Client: The target is a YCII-related domain-containing protein from unclassified Caballeronia.

Target sequence: MLERTLRLLKPAHWADRVGLRLRAVLYRLKSPMYVIHLRYTGALAEIDDALDAHRLYLERQFDAGAFIIAGPQVPRDGGVILAAAMERDRLDAIIAEDPFSQQRLVHYDIIEFKATRLAPGLNLPPSP

Starting minibinder: GFTPKQRRDIEILATLLQALADHEEFAGLSENDRRVIRTYALWYARNMSPEAFAAAVELARSR

Consultant: Every structure and outcome here is a computed prediction, not a laboratory measurement.

Client: Which direction does binding move with p.Asp22Met, p.Leu29Tyr and p.Asn32Phe in the binder?

Consultant: Downward, in the prediction. Met22 keeps the binder loop against target Pro11 and Trp14, Tyr29 leaves target Trp14 for Leu22 and Leu26, and Phe32 meets target Lys30 and Thr116. However, the binder shifts, and its Lys5 and Arg8 lose packing, which may outweigh the gains. The starting design remains the reference, the best so far.

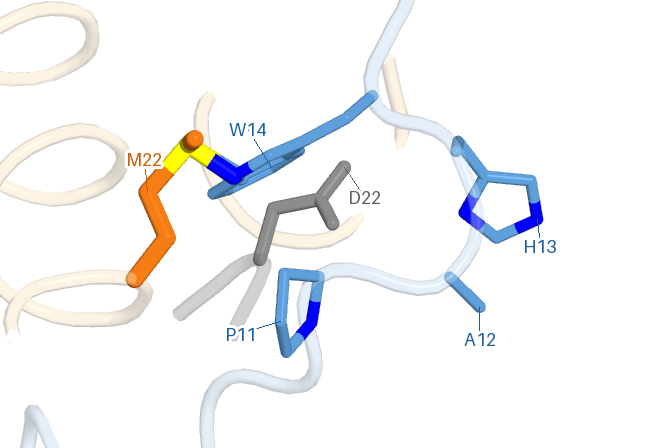
The p.Asp22Met swap, old side chain gray and new orange, with target Pro11 through Trp14 in blue. Throughout, dashed lines are the polar contacts of just the one model drawn; the text counts only contacts that most of the models share.

Client: Do p.Arg35Lys, p.Tyr40Ala and p.Trp43Lys strengthen binding?

Consultant: No, predicted binding gets far weaker, and the mutant cannot be placed reliably. In the reference's third helix, Tyr40 rests against target Leu29, Pro125 and Pro128, and Trp43 against target Asn123 through Pro125. Aromatic rings suit proline surfaces, so removing both plausibly matters more than the conservative swap at 35.

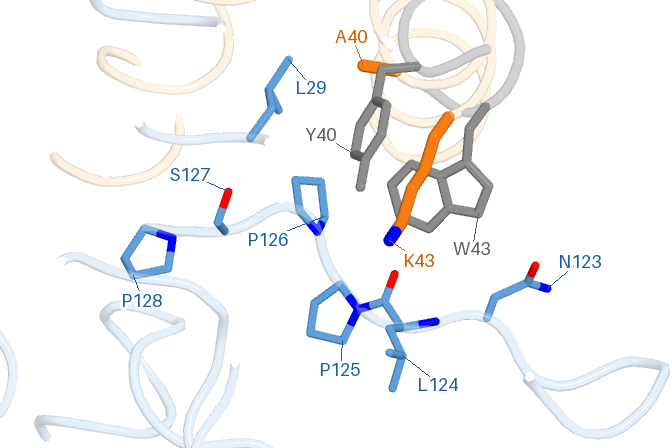
The p.Tyr40Ala and p.Trp43Lys swaps beside target Leu29 and Asn123 through Pro128.

Client: Tell me whether binding rises after p.Leu16Phe, p.Leu20Gln and p.Leu29Tyr.

Consultant: No, it is predicted to fall sharply, leaving no dependable arrangement. On the binder's first helix, Leu16 normally meets target Val25 and Leu29, while Leu20 meets target Leu6. A bulkier ring and a polar amide may fit these greasy spots poorly.

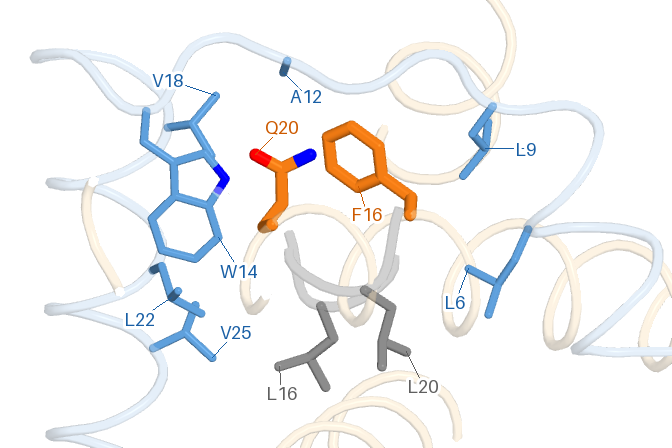
The p.Leu16Phe and p.Leu20Gln swaps on the reference pose, near target Leu6, Leu22 and Val25.

Client: Is binding lost with p.Asp22Asn, p.Trp43Glu and p.Pro50Tyr?

Consultant: Yes, modelled binding declines steeply, and the placement is uncertain. Binder Pro50 has no consistent contact to lose, and Asn22 keeps aspartate's shape. I suspect Glu43, which replaces the ring beside target Leu124 and Pro125 with a charge.

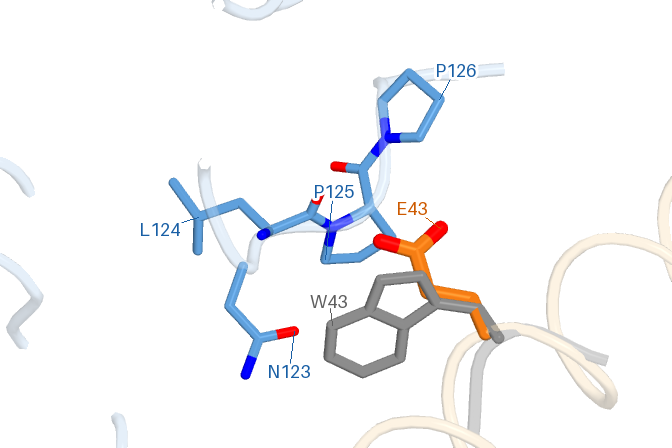
The p.Trp43Glu swap on the reference pose, with target Asn123 through Pro126.

Client: Which way does binding go with p.Arg8Asp, p.Trp43Phe and p.Phe53Gly?

Consultant: Far downward, by prediction, with no trustworthy pose. In the reference, Arg8 hydrogen-bonds to the backbone of target Ala64, and Phe53 touches target Thr5. All three swaps shorten contacting side chains, and glycine may also loosen the binder's fourth helix.

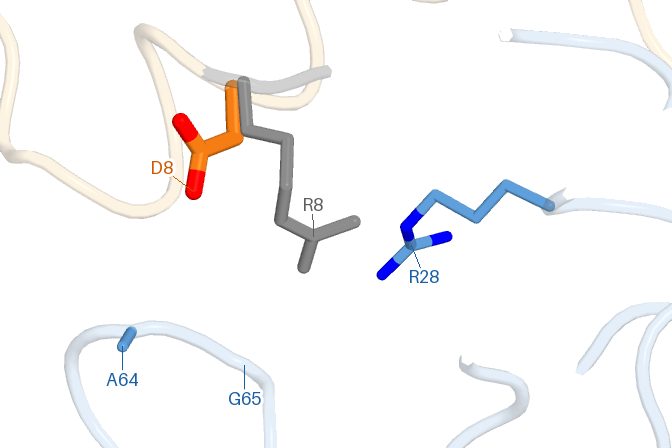
The p.Arg8Asp swap on the reference pose, with target Arg28, Ala64 and Gly65.

Client: Do p.Leu17Phe, p.Glu25Ser and p.Ala41Leu tighten binding?

Consultant: No, expected binding is much weaker, and the docking is unresolved. Binder Leu17 and Ala41 only graze target Leu2, so enlarging them might disturb the binder's own packing. Ser25 also shortens a side chain that reaches target Trp14.

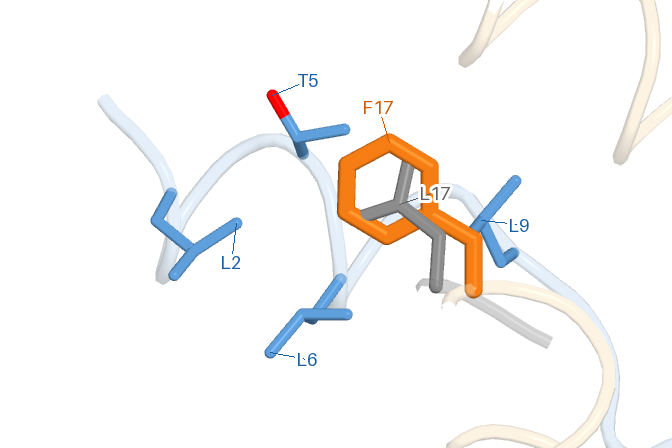
The p.Leu17Phe swap on the reference pose, with target Leu2, Thr5, Leu6 and Leu9.

Client: Does binding rise after p.Asp33Val, p.Asn47Gln and p.Arg63Gln?

Consultant: No, computed binding falls a long way, without a reliable pose. Gln63 removes a positive charge near target Arg21, which looks helpful, but Val33 cannot make aspartate's salt bridge to target Lys30. That loss may contribute.

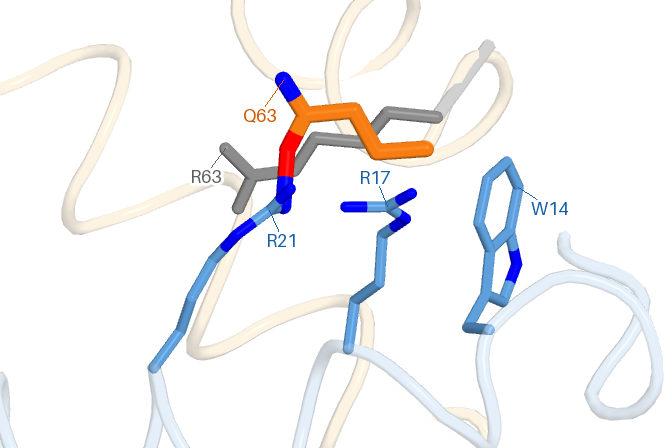
The p.Arg63Gln swap with target Trp14, Arg17 and Arg21.

Client: Do p.Leu20Tyr, p.Val36Lys and p.Ile37Thr cost binding?

Consultant: Yes, a large decline is predicted, and the mutant has no clear placement. In the reference, Val36 and Ile37 cover a patch including target Leu22, Leu26 and Leu29. A charge and a hydroxyl probably suit those leucines poorly, while Tyr20 adds bulk near target Leu6.

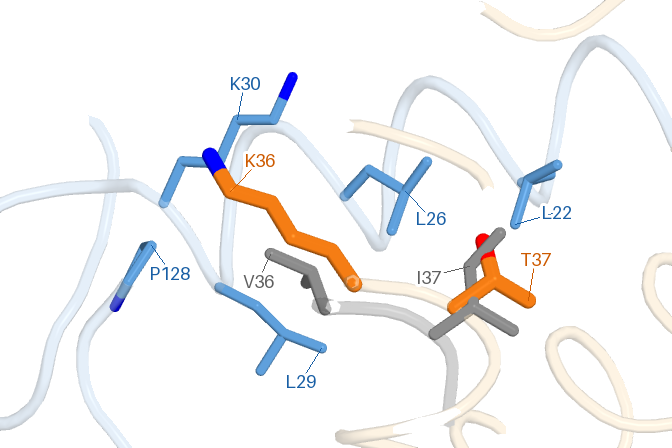
The p.Val36Lys and p.Ile37Thr swaps with target Leu22, Leu26, Leu29, Lys30 and Pro128.

Client: Where does binding move with p.Asn32Thr, p.Trp43Tyr and p.Arg63Asp?

Consultant: Sharply downward in the prediction, with the geometry unsettled. Tyrosine may not match tryptophan's broad coverage of target Asn123 through Pro125, though the accompanying swaps could share the blame.

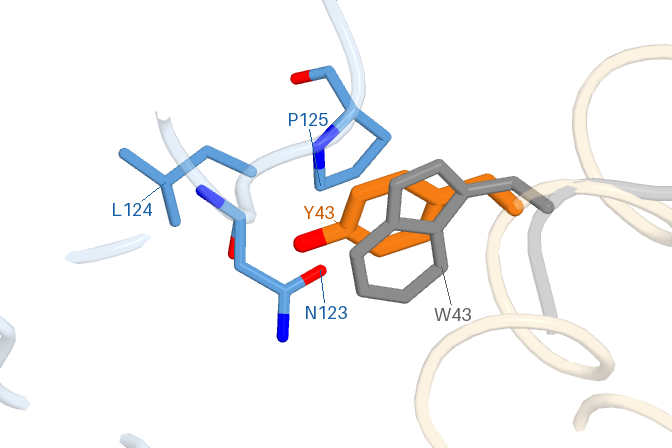
The p.Trp43Tyr swap on the reference pose, with target Asn123, Leu124 and Pro125.

Client: Is binding stronger with p.Leu17Asp, p.Ala41Glu and p.Phe53Tyr?

Consultant: No, it is modelled as far weaker, with no credible docking. Binder positions 17 and 41 become acidic near target Leu2. Shielding charges from water is costly, which could hurt either the interface or the binder's fold.

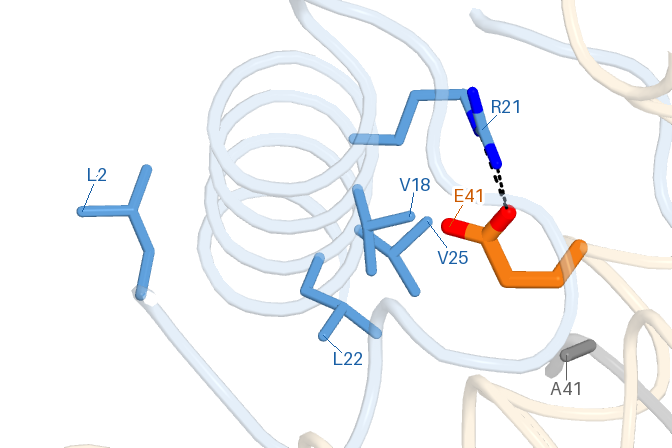
The p.Ala41Glu swap with target Leu2, Val18, Arg21, Leu22 and Val25.

Client: Tell me whether binding improves with p.Glu25Gly, p.Gly28Ala and p.Tyr40Asn.

Consultant: No, predicted binding drops greatly. Asn40 still touches target Leu29 but loses tyrosine's packing against target Pro125 and Pro128 and its hydrogen bond to the Pro126 backbone. Gly25 scarcely reaches target Trp14, and position 28 makes no steady contact either way. The thinner interface probably explains the drop.

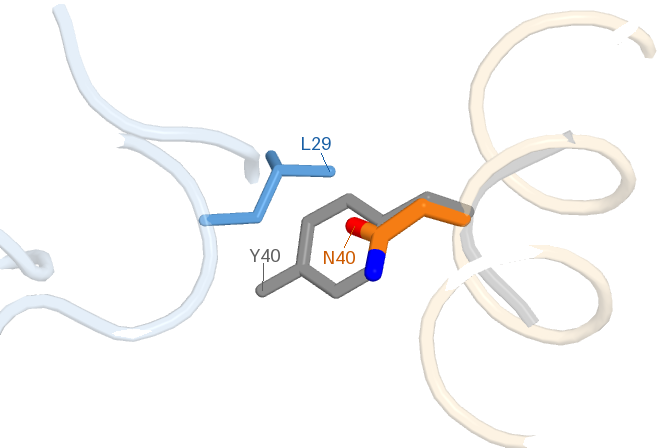
The p.Tyr40Asn swap beside target Leu29, with the reference laid onto the mutant's pose.

Client: Is binding lost with p.Glu25Leu, p.Tyr40Arg and p.Leu42Ile?

Consultant: No, a gain is predicted, and all three swaps enter the reference. Arg40 keeps contact with target Leu29 and Pro125, although the backbone hydrogen bond goes. Leu25 leaves target Trp14 to brush Val18 and Leu22, Ile42 only skims target Leu2, and binder Leu29 gains target Leu22. Removing a charge beside that hydrophobic patch might help, but the contacts do not clearly explain the gain.

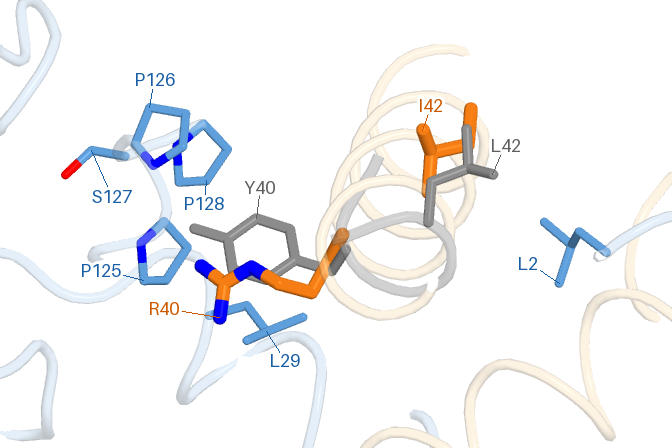
The p.Tyr40Arg and p.Leu42Ile swaps with target Leu2, Leu29 and Pro125 through Pro128.

Client: Which direction does binding take with p.Pro4Asn, p.Trp43Phe and p.Arg63Glu?

Consultant: Far downward from the new reference, as modelled. Phe43 still covers target Asn123 through Pro125 and adds Pro126, but binder Val36 and Arg40 lose their proline contacts. Asn4 lets go of target Asp63, and Glu63 trades target Trp14 and Arg21 for a backbone hydrogen bond to Arg17. Several losses may add up.

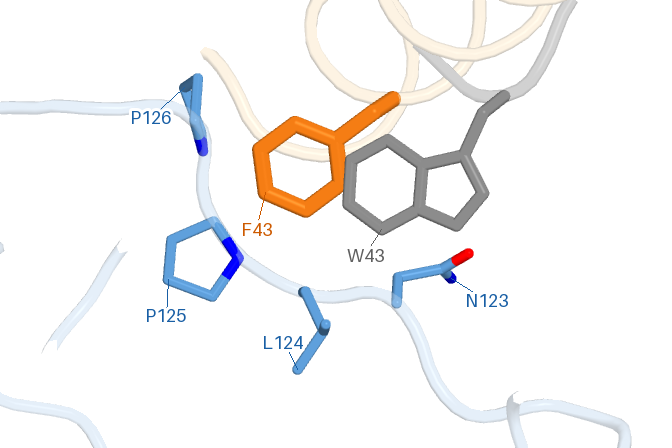
The p.Trp43Phe swap with target Asn123 through Pro126.

Client: Do p.Arg8Ser, p.Leu16Phe and p.Arg40Leu strengthen binding?

Consultant: No, computed binding weakens greatly, and no pose is convincing. Ser8 probably lacks arginine's reach toward target Arg28 and Ala64, and Leu40 its reach toward target Pro125. Phe16 may also crowd the space near target Val25.

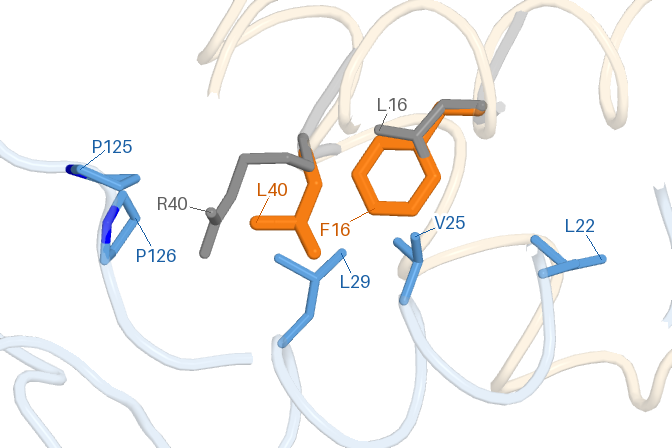
The p.Arg40Leu and p.Leu16Phe swaps on the reference pose, near target Val25, Leu29 and Pro125.

Client: Does binding rise after p.Ala21Asp, p.Leu29Tyr and p.Val36Phe?

Consultant: No, it is expected to fall. Phe36 keeps valine's partners and adds target Lys30, while Tyr29 adds target Leu26. But Asp21 gives up alanine's contacts with target Leu9 and Trp14, and binder Gln18, Leu20 and Asp22 lose packing too. A charge in that nonpolar spot may outweigh the additions.

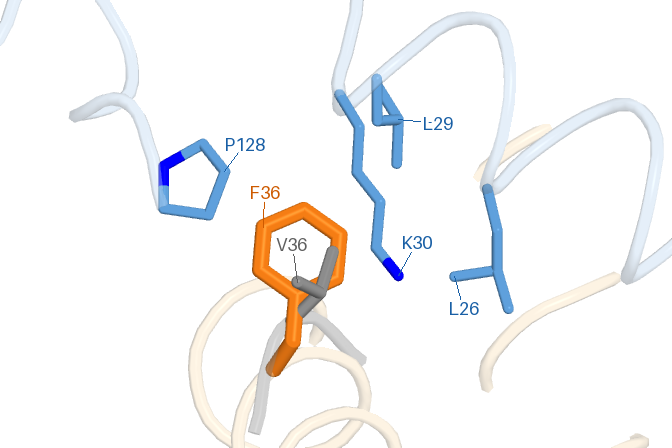
The p.Val36Phe swap with target Leu26, Leu29, Lys30 and Pro128.

Client: Does binding suffer with p.Arg8Tyr, p.Asp33Pro and p.Ile42Val?

Consultant: Yes, heavily in the prediction, with the placement in doubt. Pro33 cannot form the salt bridge to target Lys30 and may distort the binder's third helix. Tyr8 may also forfeit arginine's hydrogen bond to target Ala64.

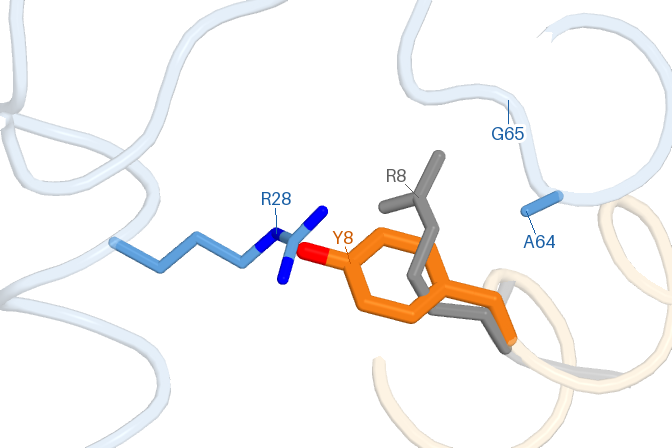
The p.Arg8Tyr swap on the reference pose, with target Arg28, Ala64 and Gly65.

Client: Which way does binding move with p.Arg8Glu, p.Gln18Glu and p.Arg40Asn?

Consultant: Downward, by prediction. Glu8 and Glu18 form salt bridges with target Arg28 and Arg21 respectively, but position 8 loses its bond to target Ala64, and Asn40 trades target Pro125 for Pro126. Binder Ala21 and Phe53 also lose packing. Salt bridges compete with water and may not repay those losses.

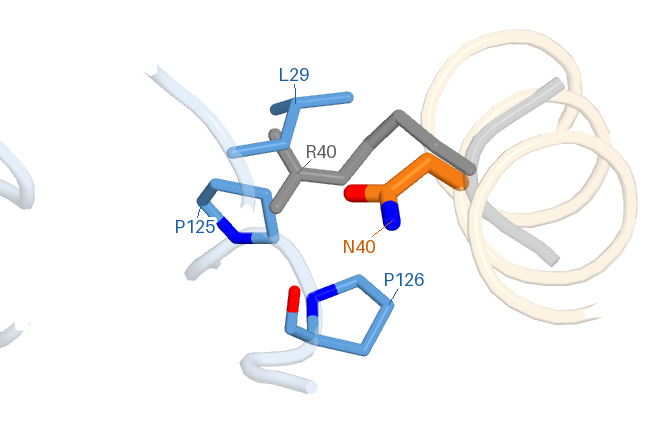
The p.Arg40Asn swap with target Leu29, Pro125 and Pro126.

Client: Do p.Ile12Thr, p.Asp33Asn and p.Ile37Val strengthen binding?

Consultant: Yes, predicted binding strengthens, and this mutant becomes the reference. On the first helix, Thr12 hydrogen-bonds to target Arg28, which isoleucine only grazes. Asn33 stays against target Leu26 and exchanges the Lys30 salt bridge for a hydrogen bond. Val37 eases away from target Leu22 and Leu26, while binder Arg40 gains a bond to the backbone of target Pro126. These hydrogen bonds may explain the gain, but no swap earns credit alone.

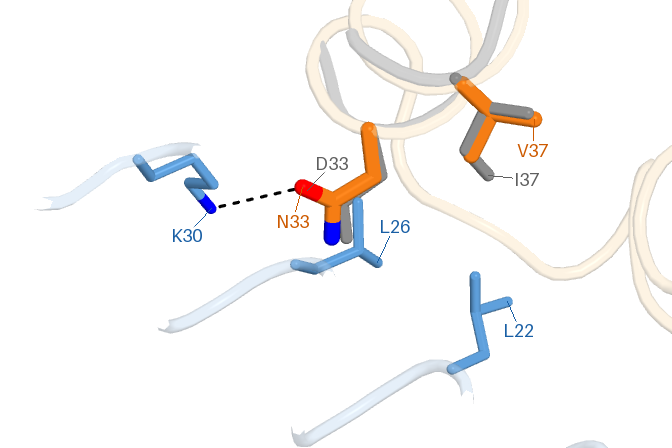
The p.Asp33Asn and p.Ile37Val swaps with target Leu22, Leu26 and Lys30.

Client: Which design is best overall?

Consultant: The one carrying p.Ile12Thr, p.Glu25Leu, p.Asp33Asn, p.Ile37Val, p.Tyr40Arg and p.Leu42Ile. It is predicted to bind far better than the start, with a confidently modelled interface.

Its sequence: GFTPKQRRDIETLATLLQALADHELFAGLSENNRRVVRTRAIWYARNMSPEAFAAAVELARSR

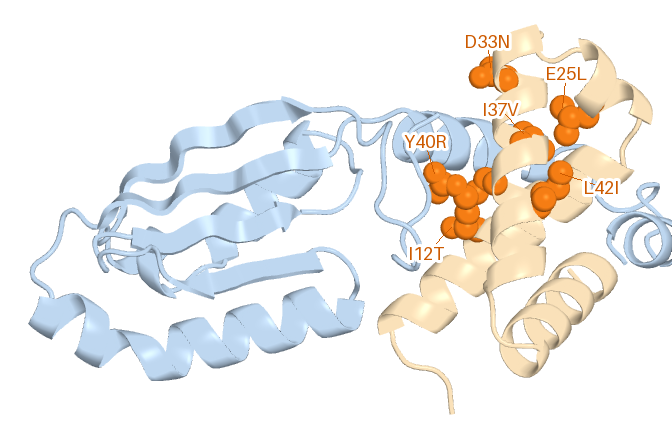
The final complex, target pale blue and binder pale orange, with changed side chains as orange spheres.

Client: What does this target want from a binder?

Consultant: The predictions favor modestly sized, largely nonpolar side chains against its hydrophobic helices: binder Thr15, Ala19, Leu25, Leu29 and Val36 along target Val18 through Leu29, and binder Leu20 and Ala21 against target Leu6, Leu9 and Trp14. Binder Phe53 and Val57 cover target Thr5. At the target's proline-rich tail, they favor the broad ring of binder Trp43 and a long side chain at 40 that can both pack and hydrogen-bond.

Among polar binder residues, they favor keeping Arg8 despite the like charge of target Arg28, with neutral hydrogen-bonding groups at 12 and 33 facing target Arg28 and Lys30.

They discourage replacing binder Trp43 or Arg8, shortening residue 40, placing aromatic rings at 16 or 29, and adding charge at 17, 21, 36 or 41. Since every mutant combines swaps, each of these preferences remains an inference.